The target is a GIY-YIG nuclease family protein from Thermomonas.

Target sequence: MPSARHGPAFLYVLRMSGAEDLLKVGLTADPVARWSGFHRRWFEAFDLERSLLVETESRRDAQRLETALHRLLKEHGCPVPLTMRAFAGGATEWYRGASAAARGFVARCGDEGFTVHADARPHVASAMYAQRHMLASVLDQVARNERDGVLTPEEIAAVRDLADAHRAFGAELSALIPADVLELLRLDDQAGGG

Starting minibinder: MSEEYQQLLDFILSDDPVDDDTEFDLNEFIDEEGLSGGVNLTPWSQIFFKIFMRLSLAKNAHKIKTPEDLEEVMTEKIKEFVEIAKQ

In silico complex, binder last:
């Protein structure tokens, strides 16, 4: 049953993919879960190599850091990007042109003894790898449903997004499921142009 | 159907985003000691669980005639998911 978390949390600085320096700042107990809620294709929509994490021992510490960072970046505040307003996620705490200031803040957190990640990608990759067998179970169940003709296009699309997220972090789906399941779901990406 | 199963079903079928500040304890649905140590679903793993359970309920819809049938299907599929998650 659901219960409130009382343990470790993260301050995050999430960078949008693309040339424009756009950041979302917040806190979470689970960055992957939080970021996946902002965009169906979160693993492409955000530049995780340029995204930052600060580990804290409590949510209270993460909140204090978040408040301090919002204060530091106040002059950089901007409206939520239009592309993000079309998807679930936060409408506030967006900043333009703030990457250097945010990176300096996170570096100072490191100097003060927090564990910091100047590149969020390894954290996400580790989380994706840890869940590889759960992905396999989902894909196996999809195959079972397809054989019974009860699989919907919406379910296929959701599962494909999930599988693509894992592949973006190096998962080899052929090691997890049979090739005919990969072909059934059109996850092999070897189809030619056409 | 018991309150615990109803709460779980409501969670499985909800369109709300998974709460990234909560864990989800499945231990009350599992009696088998071979699965001891429990399963707490992190927010990220809750997303997999919801998808898996929705697929499982759709596949088994023809077998579900009573609330007791639903509890039985849910219990069996939870056990299946937990066994894989512990690998």
């Amino acid at each position: 049953m659901p219960s409130a978390r009382h343990g470790p949390a993260f301050l995050y600085v999430l960078r949008m993919s693309g040339a424009e320096d756009l950041l979302k700042v917040g806190l979470t107990a689970d960055p992957v879960a939080r970021w996946s809620g902002f965009h169906r294709r979160w693993f492409e929509a955000f530049d995780l190599e340029r995204s930052l994490l600060v580990e804290t021992e409590s949510r209270r510490d993460a909140q204090r850091l978040e408040t301090a960072l919002h204060r530091l970046l106040k002059e950089h505040g901007c409206p939520v990007p239009l592309t993000m307003r079309a998807f679930a996620g936060g409408a506030t705490e967006w900043y333009r042109g703030a990457s250097a200031a945010a990176r300096g803040f996170v570096a100072r957190c490191g100097d003060e003894g927090f564990t910091v990640h100047a590149d969020a990608r390894p954290h996400v990759a580790s989380a994706m790898y840890a869940q590889r067998h759960m992905l396999a179970s989902v894909l196996d169940q999809v195959a079972r449903n397809e054989r019974d003709g009860v699989l919907t296009p919406e379910e296929i699309a959701a599962v494909r997004d999930l599988a693509d997220a894992h592949r973006a972090f190096g998962a080899e789906l052929s090691a997890l499921i049979p090739a005919d399941v990969l072909e059934l779901l059109r996850l092999d990406d070897q189809a030619g142009g056409g | 159907m018991s309150e615990e199963y109803q709460q779980l079903l409501d969670f499985i079928l909800s369109d709300d985003p998974v709460d990234d500040d909560t864990e989800f304890d499945l231990n009350e649905f599992i009696d088998e000691e071979g699965l001891s140590g429990g399963v707490n679903l992190t927010p990220w793993s809750q997303i997999f669980f919801k998808i898996f359970m929705r697929l499982s309920l759709a596949k088994n819809a023809h077998k579900i005639k009573t609330p007791e049938d639903l509890e039985e299907v849910m219990t069996e599929k939870i056990k299946e998911f937990v066994e894989i998650a512990k690998q």

Every structure and change in binding described here is computed, not measured.

## Step 1: Loop aspartates and helix 3

It would seem that D20F, D21Y, F48L and L55K leave predicted affinity far lower. The binder shifts pose, and its new loop aromatics forfeit the aspartates' salt bridges to target Arg34 and Arg59. Binder Phe48 lies among target Gln131, Met134, Leu135, Val138, Leu162 and His166, whereas the smaller leucine reaches only Val138 and Gln141. Lys55 hydrogen-bonds to target Asn145 but loses leucine's packing.

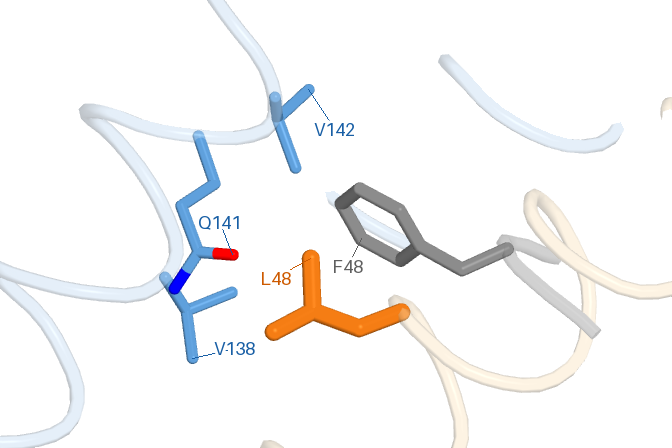
F48L near target Val138, Gln141 and Val142, with the old binder laid onto the new pose (old side chain gray, new orange, target blue). Here and below, any dashes link polar atoms that lie close in one sampled model; only those that persist from model to model count as bonds in the text.

## Step 2: Two leucines

The predicted outcome for L26V and L55F, against the starting design, is a large loss. No reliable complex emerges. Binder Leu26 only grazes the target, but Leu55 fits against target Gln141, Asn145 and Glu155, where a rigid ring may be hard to accommodate.

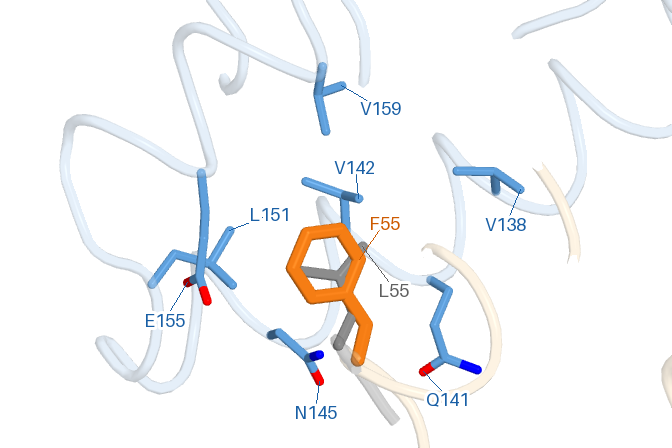
L55F amid target Val138, Gln141, Val142, Asn145 and Glu155.

## Step 3: Positions 7, 23, 52 and 77

If the binder takes on Q7M, E23V, F52H and K77I, its engagement will likely be severely impaired. Met7, Val23 and Ile77 make no lasting contact, so the links from Glu23 to target Arg5 and from Lys77 to target Gln141 disappear. Binder Phe52 covers target Ser137, Val138 and Gln141, while the more polar histidine just brushes Gln141.

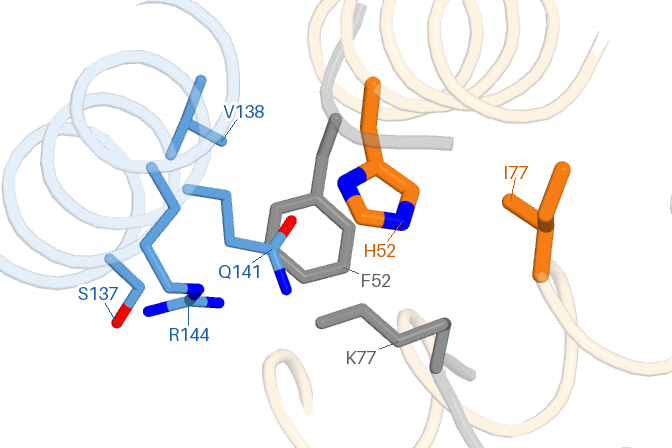
F52H and K77I beside target Ser137, Val138, Gln141 and Arg144.

## Step 4: Positions 22 and 48

For this binder, T22I and F48A greatly hinder predicted binding. The model cannot place the variant with confidence. Binder Thr22 touches only target Ser3, so the likelier cause is that alanine cannot fill the largely hydrophobic site around Phe48.

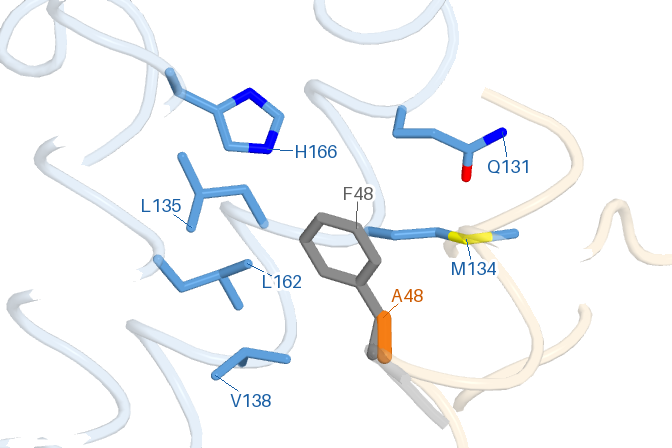
F48A, overlaid on the earlier pose, among target Met134, Leu135, Val138 and Leu162.

## Step 5: Acidic side chains

Q7L, P43D, L55E and A85E appear to leave modelled affinity far lower. There is no dependable pose to inspect. In the starting complex, binder Pro43 meets target Asp30 and Leu55 meets target Glu155, so acids here could be repelled. Glu85 would also put a charge beside target Met134.

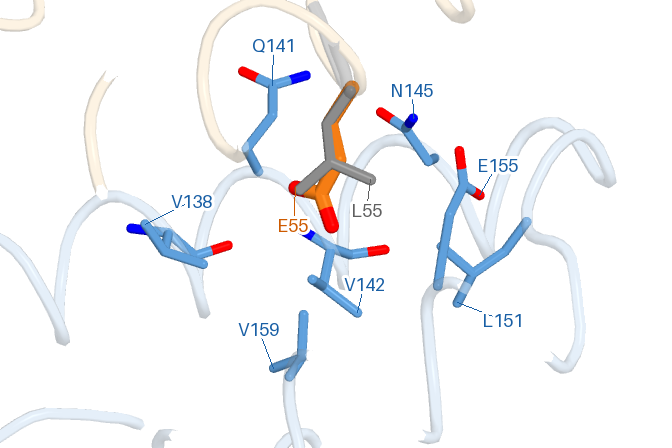
L55E, overlaid on the earlier pose, near target Val142, Asn145 and Glu155.

## Step 6: Positions 24 and 59

The computed result for F24A and K59R, still against the starting design, is a large loss. Binder position 24 gives up its ring's contact with target Met1 and Pro2, and neighbouring loop contacts fall away. The binder's new arginine keeps lysine's salt bridge to target Asp148 but brings its charge close to target Arg144, which may be unfavourable.

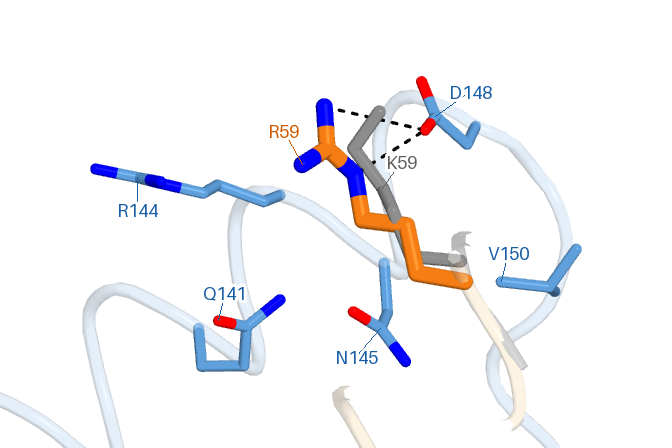
K59R beside target Arg144, Asn145 and Asp148.

## Step 7: Positions 7 and 59

With Q7Y and K59H, the binder's engagement is predicted to be enhanced. Tyr7 extends glutamine's contact with target Met1 to Pro2. Binder His59 still rests against target Arg144, Asn145 and Asp148, trading the salt bridge for a hydrogen bond to Asp148. A mostly neutral ring may suit this patch of mixed charge, though either substitution could be responsible. This becomes the current lead.

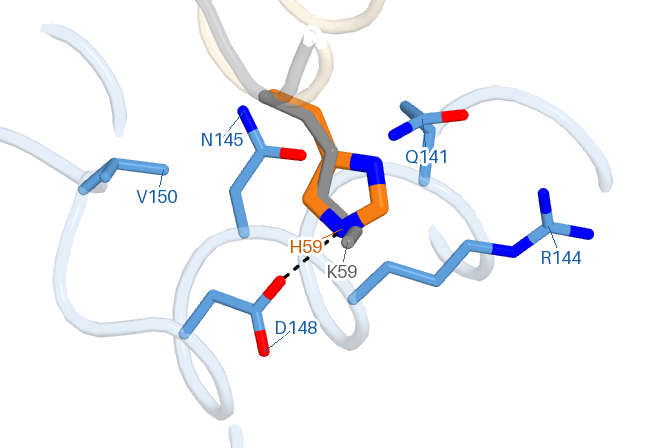
K59H beside target Arg144, Asn145 and Asp148.

## Step 8: Positions 7, 43, 77 and 84

Y7I, P43S, K77H and I84Y hinder predicted binding relative to the current lead. Ile7 keeps tyrosine's contacts, Ser43 adds hydrogen bonds to target Arg5 and Asp30, and Tyr84 adds one to target Asp140. These evidently do not offset the costs, which may include binder Lys77's bond to target Gln141 and binder Glu23's salt bridge to Arg5.

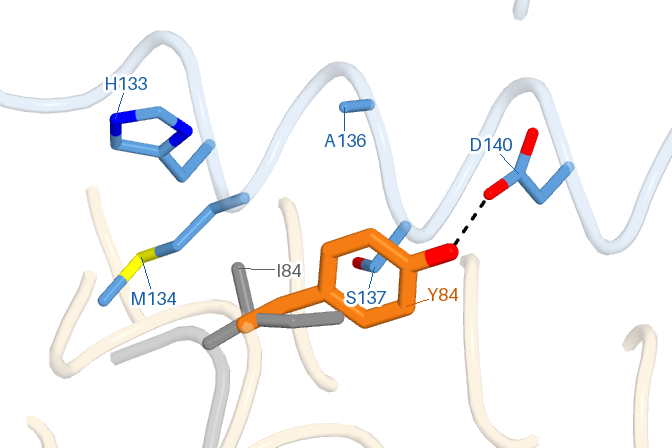
I84Y beside target His133, Ala136, Ser137 and Asp140.

## Step 9: Positions 7, 22, 43 and 59

It would seem that Y7R, T22E, P43A and H59R lower predicted affinity. Arg7 and Glu22 lose hold of the target's N-terminus, and binder Asp20 releases target Thr28 and Arg34. Ala43 gains a backbone hydrogen bond to target Asp30. Arginine at binder position 59 restores the salt bridge to target Asp148, but again approaches the like-charged Arg144.

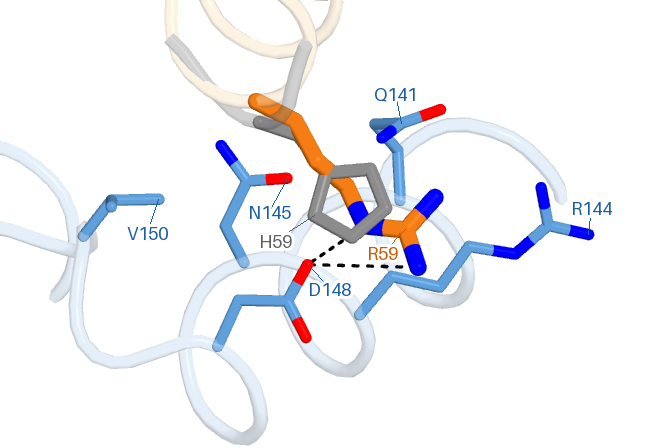
H59R beside target Arg144, Asn145 and Asp148.

## Step 10: Positions 23, 43, 77 and 87

The modelled outcome for E23Q, P43A, K77Y and Q87V, against the current lead, is a large loss. The variant's placement is uncertain. Glutamine cannot reproduce binder Glu23's salt bridge to target Arg5, and Tyr77 might disrupt the bond to target Gln141, but neither effect is isolated.

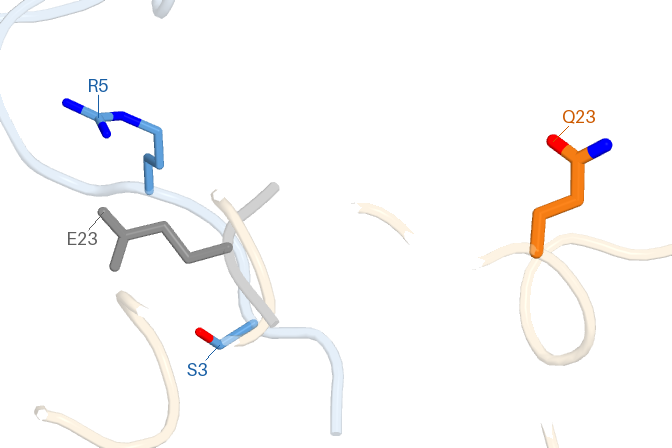
E23Q, overlaid on the earlier pose, near target Ser3 and Arg5.

## Step 11: Positions 55 and 58

If the binder takes on L55T and A58V, its engagement will likely be badly impaired. Thr55 adds a hydrogen bond to target Asn145 and meets Leu151, but loses leucine's contacts with Gln141 and Glu155. Val58 sits more firmly against target Val150 than alanine does. Helix 3 also loses contacts with target Gln131 and His166, perhaps because two beta-branched residues unsettle it.

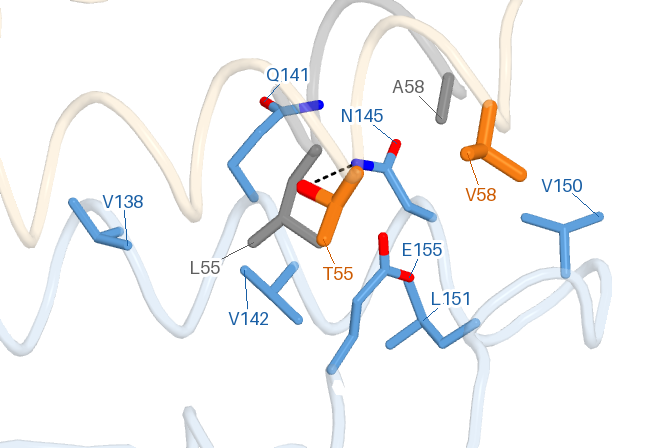
L55T and A58V near target Val142, Asn145, Val150 and Leu151.

## Step 12: Positions 21, 24, 43 and 77

For this binder, D21Y, F24E, P43N and K77R greatly hinder predicted binding. No trustworthy pose results. Tyr21 removes the acid that pairs with target Arg59, and Glu24 replaces the ring lying against target Met1 and Pro2, so a loosened binder loop is one plausible explanation.

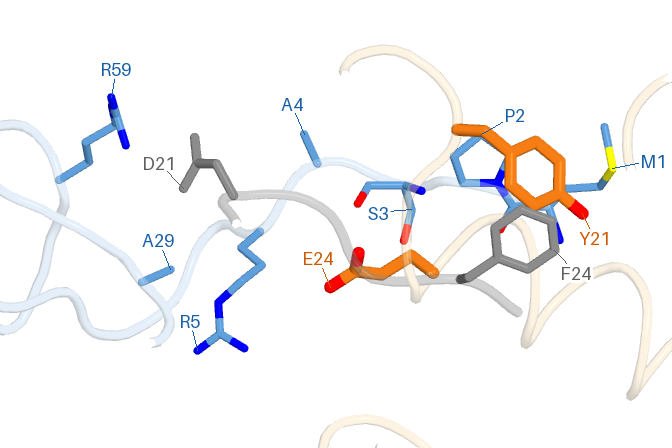
D21Y and F24E, overlaid on the earlier pose, near target Met1, Pro2, Arg5 and Arg59.

## Step 13: Positions 43, 44, 51 and 78

P43L, W44Y, I51M and I78T appear to leave modelled affinity higher. Binder Leu43, with the backbone NH that proline lacks, hydrogen-bonds to target Asp30. Tyr44 retains tryptophan's contacts with target Val32, Ala33, Met128 and Gln131 and adds a hydrogen bond to His166. It gives up target Leu162, which the flexible Met51 now contacts more fully than isoleucine does. Thr78 stays off the interface, and Tyr7 leaves it. All four substitutions enter the current lead, with the credit unresolved.

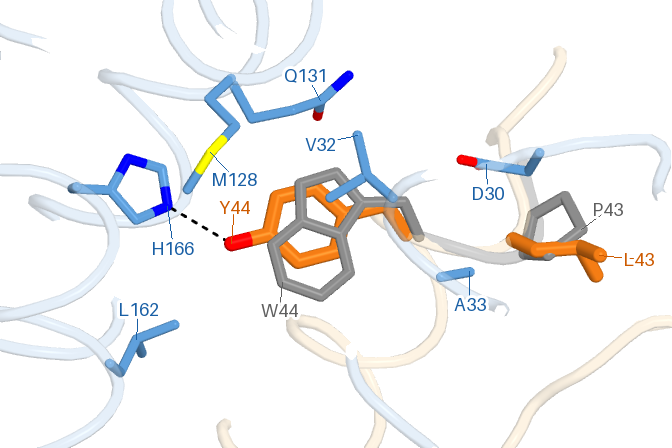
W44Y and P43L among target Asp30, Val32, Met128, Gln131 and His166.

## Step 14: Positions 28, 44, 58 and 59

The predicted outcome for E28D, Y44L, A58S and H59R, against the current lead, is a loss. Binder Leu44 keeps target Asp30, Val32 and Gln131 but loses Ala33, Met128 and the bond to His166, suggesting that this site rewards a larger, aromatic side chain. The binder's arginine once more sits near target Arg144. Positions 28 and 58 are marginal before and after.

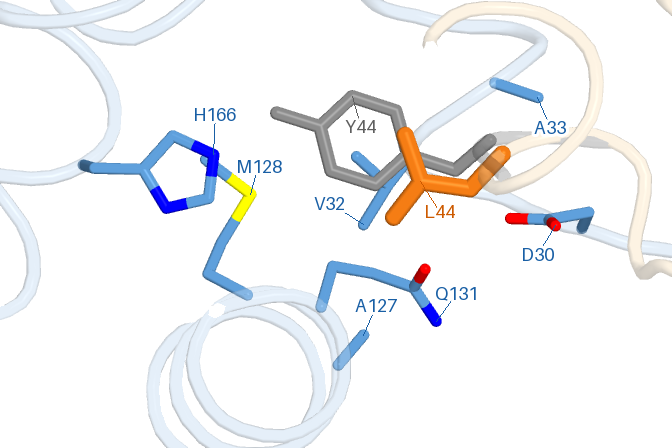
Y44L among target Val32, Ala33, Met128, Gln131 and His166.

## Step 15: Positions 30, 45, 56 and 81

With I30L, S45G, S56N and F81V, the binder's engagement is predicted to be enhanced. Binder Asn56 hydrogen-bonds to target Gln141, which serine only skims, while Lys77 loses both its bond to Gln141 and its proximity to target Arg144. That exchange may outweigh Gly45 giving up serine's bond to target Gln131. Val81 keeps phenylalanine's contact with target Met134, and Leu30 stays off the interface. This set joins the current lead.

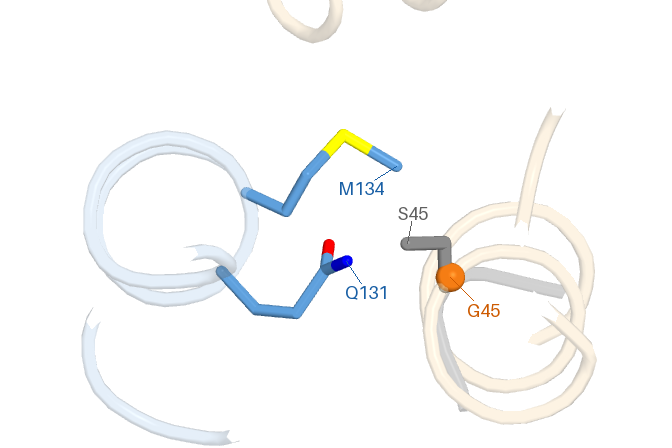
S45G beside target Gln131 and Met134.

## Step 16: Positions 20, 25, 45 and 55

D20K, D25Y, G45H and L55R greatly hinder predicted binding. The model finds no convincing complex. In the current lead, binder Asp20 bonds to target Thr28, Ala29 and Arg59, so lysine would face a like charge. Arg55 would also bring a long, charged side chain to where leucine meets target Val142.

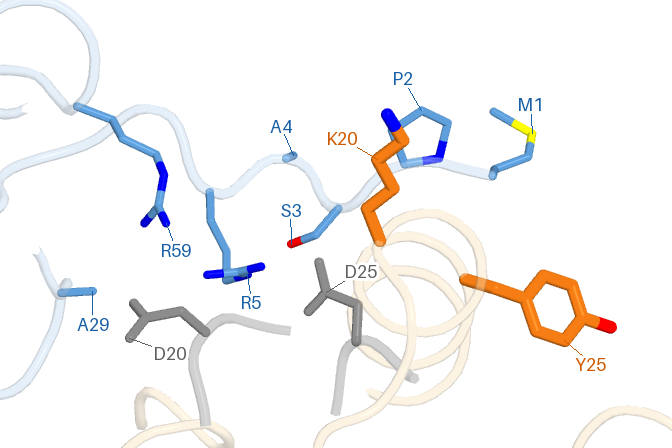
D20K and D25Y, overlaid on the earlier pose, near target Ser3, Ala4, Ala29 and Arg59.

## Step 17: Positions 20, 51, 55 and 84

It would seem that D20E, M51K, L55Y and I84L leave predicted affinity far lower. Without a reliable pose, the cause is uncertain. Binder Glu20 keeps the charge but may overreach aspartate's hydrogen bonds, Lys51 would put a charge against target Val138 and Leu162, and Tyr55 may be too bulky.

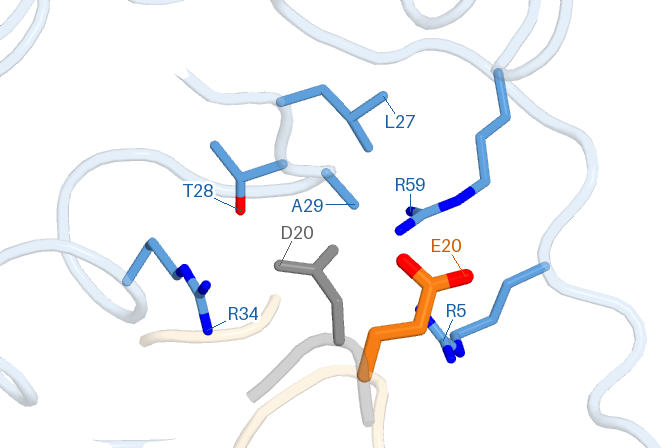
D20E, overlaid on the earlier pose, near target Thr28, Ala29, Arg34 and Arg59.

## What the predictions favor

The best design comes from step 15, carries the substitutions of steps 7, 13 and 15, and is predicted to bind far better than the start, with a confidently modelled interface.

Final sequence: MSEEYQYLLDFILSDDPVDDDTEFDLNEFLDEEGLSGGVNLTLYGQIFFKMFMRLNLAHNAHKIKTPEDLEEVMTEKTKEVVEIAKQ

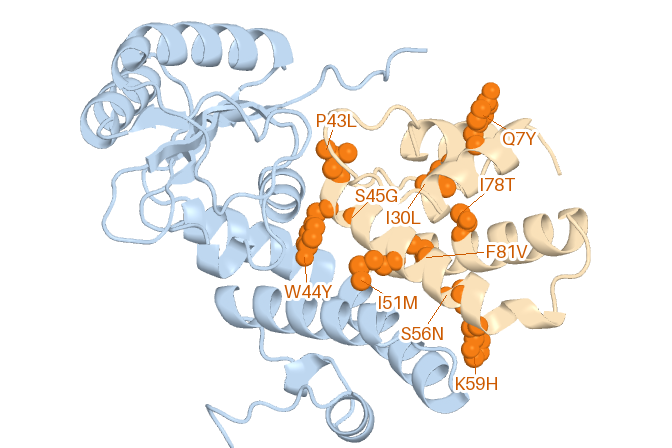
The final complex, with the target pale blue, the binder pale orange and side chains that differ from the start as orange spheres.

Every step changes several residues, so preferences at single positions are inferences. The predictions favor a hydrophobic face on binder helix 3: Tyr44 reaching target Met128 and His166, Phe48 against Met134, Leu135 and Val138, Met51 against Val138 and Leu162, Phe52 over Ser137 and Gln141, and Leu55 against Val142 and Asn145. Helix 4 supports it with Val81 and Ile84 at target Met134.

Around that face, they favor a free backbone NH at binder position 43 for target Asp30, and neutral hydrogen-bonding residues, Asn56 and His59, for target Gln141 and Asp148. The binder's loop should stay acidic, with Asp19 and Asp20 pairing with target Arg34 and Arg59.

They disfavor shrinking binder Phe48, removing the aromatic ring at 44, replacing Asp20, and placing arginine at 59 beside target Arg144. Leu55 is especially worth keeping, since every variant that replaces it, whether with a charged, polar or aromatic residue, is predicted to bind far worse.